Mutating a nanobody against a putative quinol monooxygenase

The target is a putative quinol monooxygenase from Actinomycetes: MASISPAQPGKVIRFTAKPGRGDELFALCADASARSSAVDRSIISRSEDDPDTMWAMEWFISDEALAAQDADPSWDAVHEEIGALVTDYESVNVRAVYSHL

The starting binder is a 123-residue nanobody: EVQLVESGGGLVQPGRSLTLSCAASGFNFRVFAMGWYRQAPGKQRELVAAIGERETNYADSVKGRFTISRDNAKNSIYLQMNSLRPEDTALYYCAKARNLRIIIDGPENVNYWGQGTQVTVSS

In silico complex, binder last:
Amino acid sequence: MASISPAQPGKVIRFTAKPGRGDELFALCADASARSSAVDRSIISRSEDDPDTMWAMEWFISDEALAAQDADPSWDAVHEEIGALVTDYESVNVRAVYSHL
Amino acid sequence: EVQLVESGGGLVQPGRSLTLSCAASGFNFRVFAMGWYRQAPGKQRELVAAIGERETNYADSVKGRFTISRDNAKNSIYLQMNSLRPEDTALYYCAKARNLRIIIDGPENVNYWGQGTQVTVSS
């Protein structure tokens, strides 16, 4: 298993679920992350102030692994399911600069 | 089934404007990134503009002249093309991807395209 390292690619994502659909969104996102062969580390957290808002932090094995996942259209179905549960989302591409795991 | 249908192409004189539209169906439009590519005869497809939920990206050759926009209620994106030049002549394609980076990084990872609409700029 690859570890988080300098310049490792990642994403920071905020999802806001439709009212009352937070548990469903969390379960879907956790399952999707667990099934990904490109994700190295993943933390999915719920906002304490709004249980329908979630933050996902994902770190990918490599740029190549992320690109391979991006090229795989089978992930569109998962994205569709997530889209049906959210009222808003933001995603930011990031590079790791330090980790203490 | 994912469908992307471009329209609004045509023949125009240099310096004029044209608006392209892409109507999308078969997916949750709001959560996908969209873009415009173009292909001139004998050339590779090249990025024109891309739009995510909040972000836009433009090729250097069109910055300041072209504007991409989206209307989530109509499941459509638009390309406003001002100050058209003969070198803008191309077949313009609508593209769909899970995120903006896929569209910006090049055509190789884009798996969903429209049929294209022709834009011809000549005097």

The site on the target combines a largely helical stretch, from Asp70 to Ala84, with strands carrying Arg14, Phe15 and Thr87 to Glu90. It is rich in acidic side chains. All structures and binding effects here come from computation, not from experiment.

Numbering runs sequentially along each chain, without an antibody scheme. Mutated residues belong to the binder, and the partners they touch belong to the target. Each round is compared with the current lead, the best design so far.

Is the Val31→Ser, Phe32→Asn, Arg54→Asn variant worth pursuing? Val31 rests on target His79, Gly83 and Tyr89, Phe32 lies against His79 and Glu80, and Arg54 forms salt bridges with Asp88 and Glu90. No, it is predicted to bind far worse. No reliable pose emerges, perhaps because small polar side chains cannot replace the nonpolar packing of CDR1.

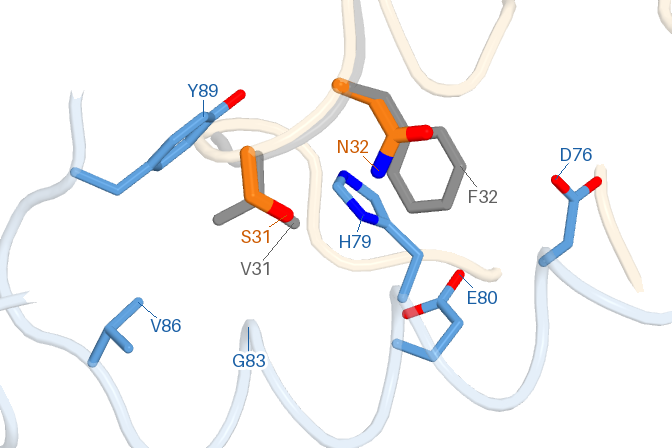
Val31→Ser and Phe32→Asn are overlaid on the earlier pose near His79, Glu80 and Tyr89, with old side chains gray, new ones orange and target residues blue. The close-ups each come from a single predicted structure, whose polar contacts are dashed; a bond that most other predictions lack is treated as absent in the text.

Do Glu53→Gln, Arg101→Gly and Ile102→Gln weaken or strengthen the grip? Glu53 sits near target Asp88, Arg101 touches Asn93 close to Arg95, and Ile102 rests on Asp70. They strengthen the predicted grip, and this becomes the current lead. Gln53 meets Tyr89 and Glu90 and hydrogen-bonds to the Ser91 backbone, Gln102 bonds to the Asp70 backbone, and Gly101 has no lasting contact. Relief of like-charge repulsion at 53 and 101 is a plausible reason.

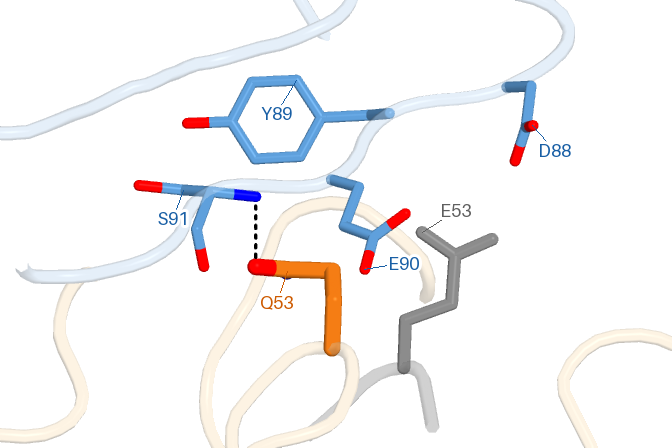
Glu53→Gln is shown with target Asp88, Tyr89, Glu90 and Ser91.

Do Arg30→Ile, Arg54→Gly and Asn57→Tyr leave binding unchanged? Arg30 engages target Thr87 and Asp88, Arg54 pairs with Glu90 near Arg14, and Asn57 has no regular partner. Yes, predicted binding is about the same, so the lead stays. Ile30 lies against Asp88 and Tyr89, while Gly54 and Tyr57 hold nothing. A new salt bridge from binder Lys96 to Glu80 may offset those lost.

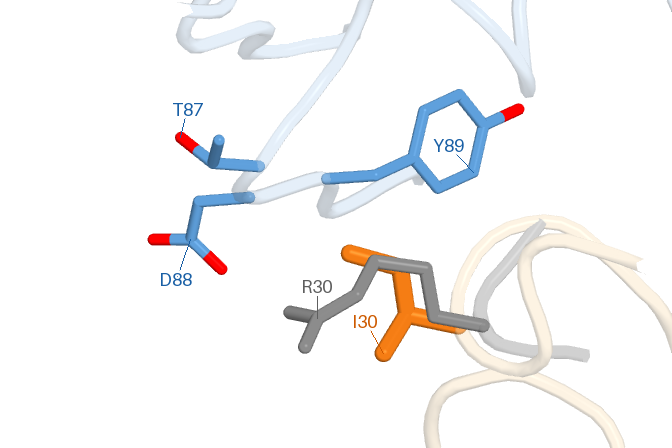
Arg30→Ile is shown with target Thr87, Asp88 and Tyr89.

What happens to binding with Phe32→Lys and Arg54→Glu? Phe32 covers target His79 and Glu80, and Arg54 pairs with Glu90. Predicted binding falls sharply, with no dependable pose. Losing the ring could be costly, as could placing an acid beside an acidic strand.

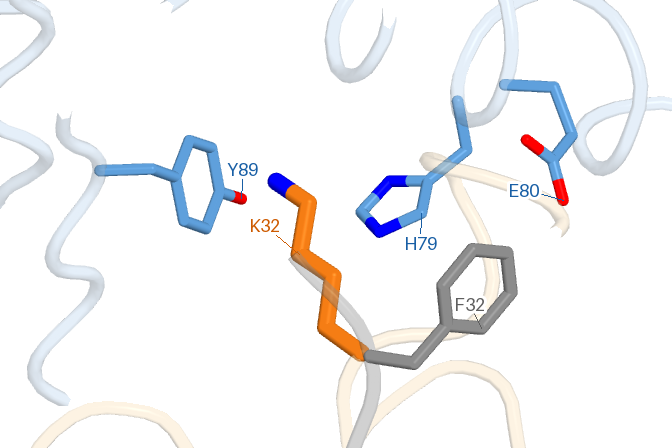
Phe32→Lys is overlaid on the earlier pose near target His79, Glu80 and Tyr89.

Do Gln53→Asn and Gln102→Leu improve binding, or are they a liability? Gln53 contacts target Tyr89 to Ser91, and Gln102 bonds to the Asp70 backbone. They improve predicted binding, and both are carried forward. The shorter Asn53 hydrogen-bonds to the Tyr89 backbone, Leu102 leans on Asp70, and binder Asn28 shifts its bonds from Glu80 to the Gly83 and Val86 backbones. The loops may simply seat better, though neither mutation can be credited alone.

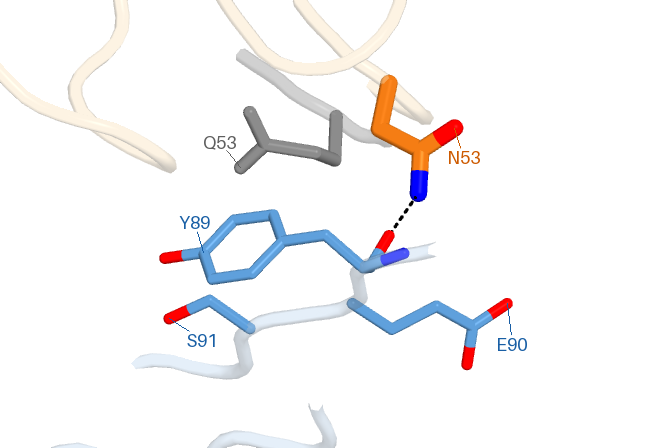
Gln53→Asn is shown with target Tyr89, Glu90 and Ser91.

Is the Asn99→Tyr, Leu100→Asn variant worth pursuing? In CDR3, Asn99 hydrogen-bonds to target Asp70 and His79, while Leu100 nestles among Phe15, His79, Ile82 and Gly83. No, its computed binding is far worse, and it finds no convincing pose. Tyrosine may be too bulky at 99, and asparagine probably suits the largely nonpolar patch poorly.

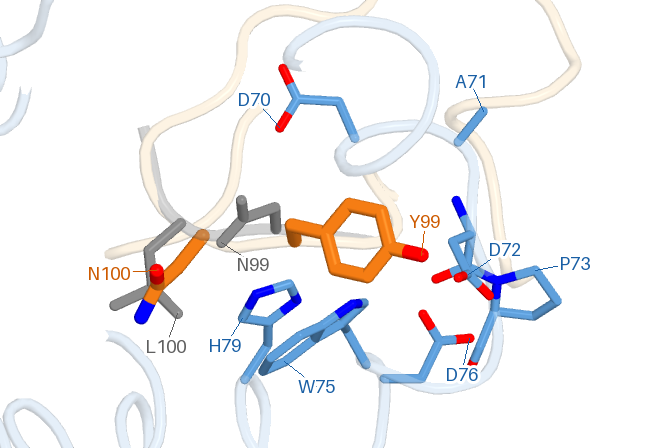
Asn99→Tyr and Leu100→Asn are overlaid on the earlier pose near target Asp70, Trp75, Asp76 and His79.

Do Arg54→Gly and Lys96→Ala weaken or strengthen the grip? Arg54 forms a salt bridge with target Glu90, and Lys96 with Glu80. They greatly weaken the modelled grip and leave the pose uncertain. Since Gly54 is tolerated in an earlier combination, suspicion falls mainly on the loss of Lys96.

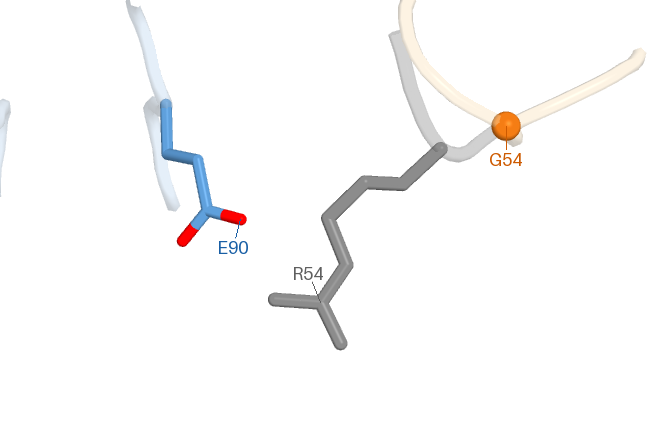
Arg54→Gly is overlaid on the earlier pose near target Glu90.

Do Arg30→Ser and Tyr112→Lys leave binding unchanged? Arg30 pairs with target Asp88, while Tyr112 has no stable contact in the current lead. Yes, predicted binding barely moves, and neither is kept. Neither new side chain engages the target, which suggests that the Arg30 salt bridge is dispensable.

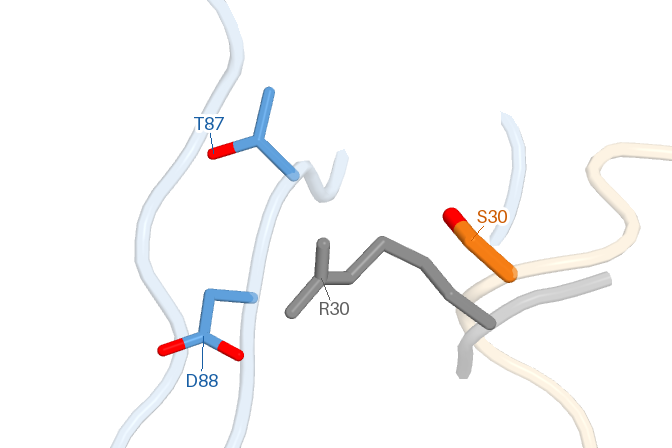
Arg30→Ser is shown with target Thr87 and Asp88.

What happens if Lys96→Pro and Leu102→Asn are introduced? Lys96 pairs with target Glu80, and Leu102 touches Asp70. Expected binding drops steeply, and no trustworthy pose remains. Proline removes the charge and may distort the base of CDR3, although Asn102 could share the blame.

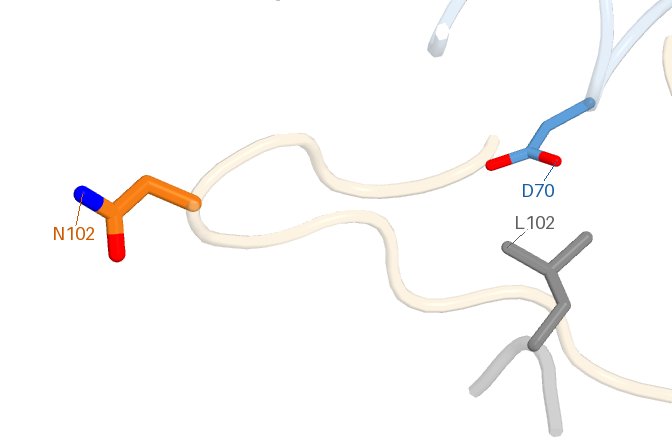
Leu102→Asn is overlaid on the earlier pose near target Asp70.

Do Phe32→Val, Leu100→Ile and Leu102→His improve binding, or are they a liability? Phe32 rests on target Glu80, Leu100 on the patch around Phe15, and Leu102 on Asp70. They are a serious predicted liability. His102 hydrogen-bonds to Asp70, but Val32 loses touch with the target, and Ile100 keeps only Phe15 and Gly83. The lost packing probably outweighs the new bond.

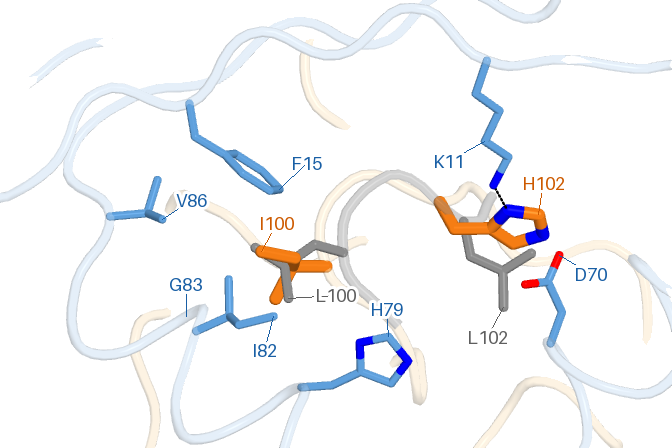
Leu100→Ile and Leu102→His are shown with target Phe15, Asp70, His79 and Gly83.

Is the Phe32→Leu, Leu102→Met variant worth pursuing? The old residues touch target Glu80 and Asp70, respectively. No, it is predicted to bind far worse. Met102 still reaches Asp70, but Leu32 has no steady partner, suggesting that position 32 needs more than a nonpolar side chain.

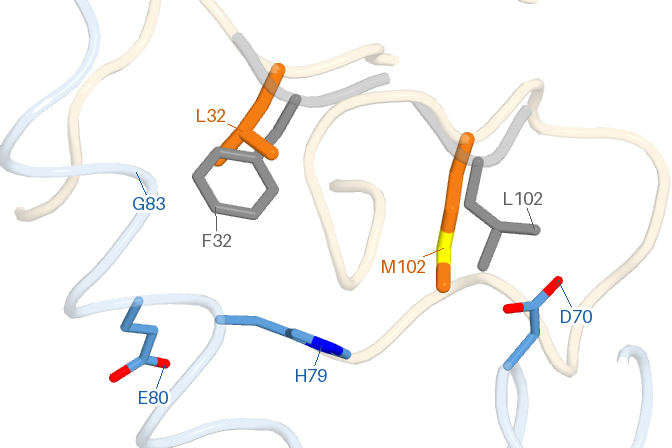
Phe32→Leu and Leu102→Met are shown with target Asp70, His79, Glu80 and Gly83.

Do Asn28→Trp and Arg30→Tyr weaken or strengthen the grip? Asn28 bonds to the target backbone at Gly83 and Val86, and Arg30 pairs with Asp88. They weaken the predicted grip severely, leaving no clear pose. Position 30 accepts other replacements, so the bulky tryptophan at 28 is the likelier cause.

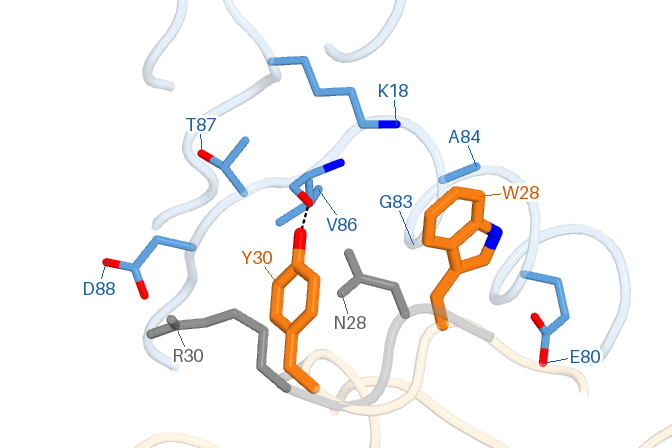
Asn28→Trp and Arg30→Tyr are shown with target Gly83, Val86, Thr87 and Asp88.

Do Arg30→Thr and Gly101→Tyr leave binding unchanged? Arg30 pairs with target Asp88, while Gly101 only grazes Tyr89 and Ser91. Yes, computed binding is essentially unchanged, and the lead stands. Thr30 makes no lasting contact, whereas Tyr101 spreads over Lys11, Ile13, Phe15 and Tyr89. The contacts do not explain why this extra packing brings no gain.

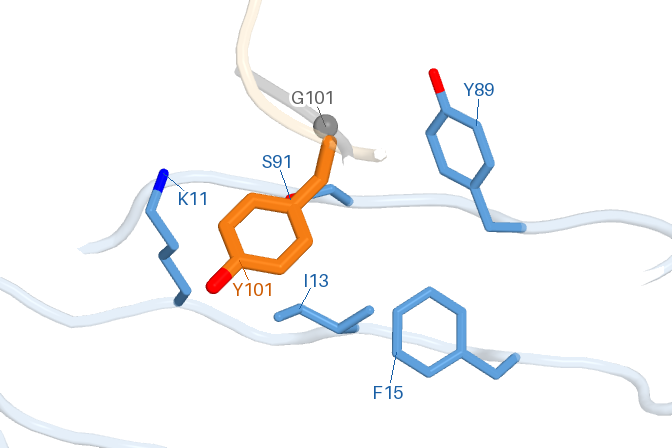
Gly101→Tyr is shown with target Lys11, Ile13, Phe15 and Tyr89.

What happens to binding with Val31→Ile and Phe32→His? Val31 fits against target Gly83, Val86 and Tyr89, and Phe32 against Glu80. Predicted binding decreases. Ile31 retains only Tyr89 and His32 holds nothing steadily, so CDR1 seems to fit less snugly.

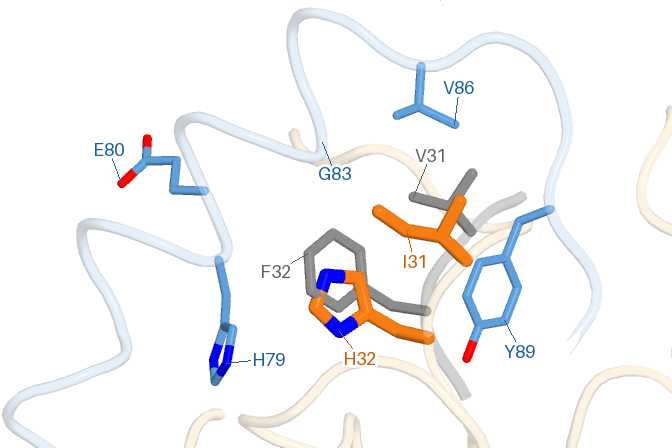
Val31→Ile and Phe32→His are shown with target Glu80, Gly83, Val86 and Tyr89.

Do Arg98→Lys and Glu108→Tyr improve binding, or are they a liability? Arg98 lies along target Ala71 and Pro73, pairs with Asp76 and bonds through its backbone to His79, while Glu108 touches Ala71. They are a major liability in the prediction, with no settled pose. Lysine keeps the charge but may not replace arginine's broad, flat tip, and Tyr108 could also interfere.

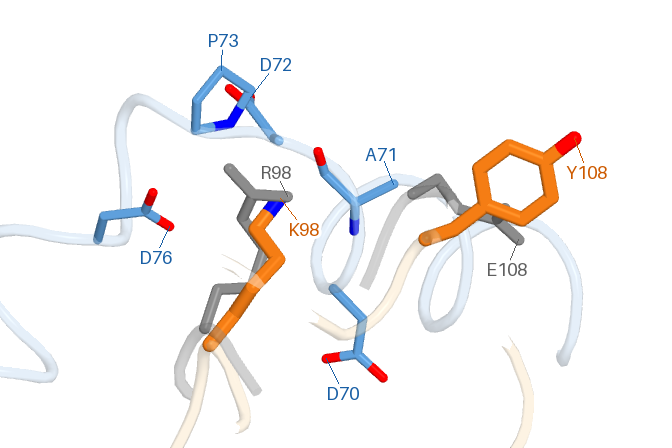
Arg98→Lys and Glu108→Tyr are shown with target Ala71, Pro73 and Asp76.

Is the Asn28→Ile, Lys96→Ser variant worth pursuing? Asn28 bonds to the backbone of target Gly83 and Val86, and Lys96 pairs with Glu80. No, modelled binding is far worse, and the binder cannot be placed reliably. The likely reason is that neither new side chain can reproduce those polar links.

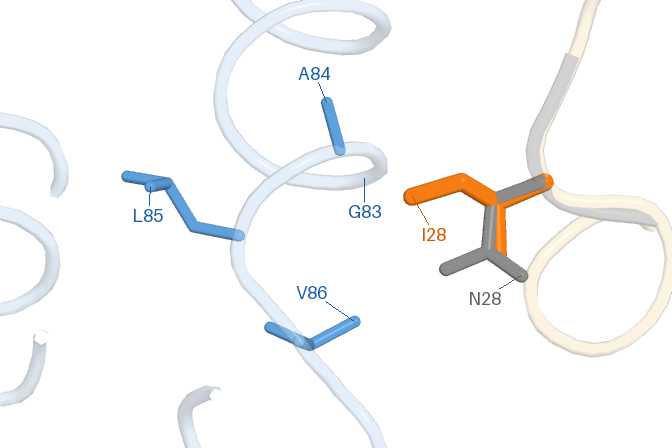
Asn28→Ile is overlaid on the earlier pose near target Gly83 to Val86.

Do Asn53→Met and Asn109→Leu weaken or strengthen the grip? Asn53 bonds to the backbone of target Tyr89, and Asn109 just brushes Asp70 and Ala71. They strengthen the predicted grip, giving a new lead. Met53 lies across Asp88 and Tyr89, Leu109 settles on Asp70 and Ala71, and binder Arg54 gains a salt bridge to Asp88. Added packing on both flanks of the site may account for the gain.

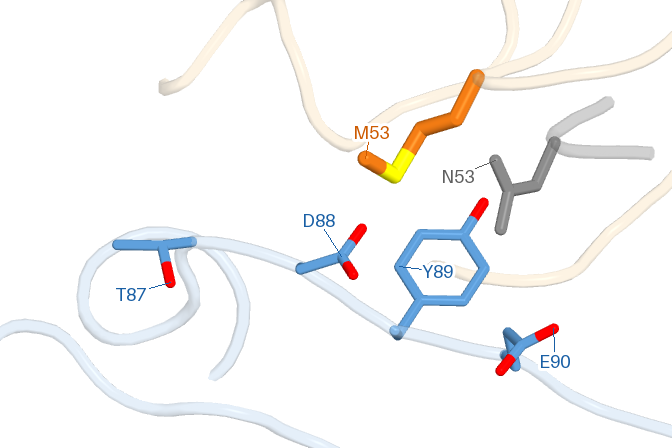
Asn53→Met is shown with target Thr87, Asp88, Tyr89 and Glu90.

This last lead is the best design overall, with far better predicted binding than the start and a confidently modelled interface. Its net mutations are Glu53→Met, Arg101→Gly, Ile102→Leu and Asn109→Leu.

Its sequence is: EVQLVESGGGLVQPGRSLTLSCAASGFNFRVFAMGWYRQAPGKQRELVAAIGMRETNYADSVKGRFTISRDNAKNSIYLQMNSLRPEDTALYYCAKARNLGLIIDGPELVNYWGQGTQVTVSS

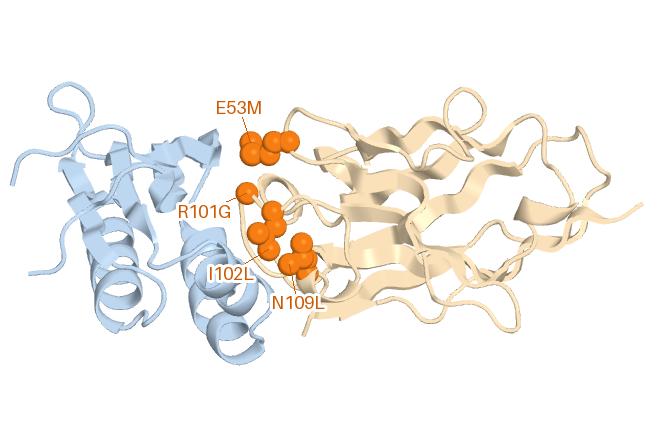
The final complex has the target in pale blue, the binder in pale orange and side chains that differ from the start as orange spheres.

Against this target, the predictions favor a nonpolar core of binder Val31, Phe32 and Leu100, set against target Phe15, Glu80, Gly83, Val86 and Tyr89. Around it they favor positive Lys96 and Arg98 facing Glu80 and Asp76, and small hydrogen-bonding side chains at 28 and 99. On the flanks, methionine at 53 and leucines at 102 and 109 fare well. Binder position 30 is permissive, and 101 accepts glycine or tyrosine.

The predictions argue against replacing binder Phe32 or Leu100 even with similar residues, removing the charge at 96, crowding 28 or 99, and putting acids at 53 or 54 beside target Asp88 and Glu90. Because every round combines mutations, each of these preferences remains an inference.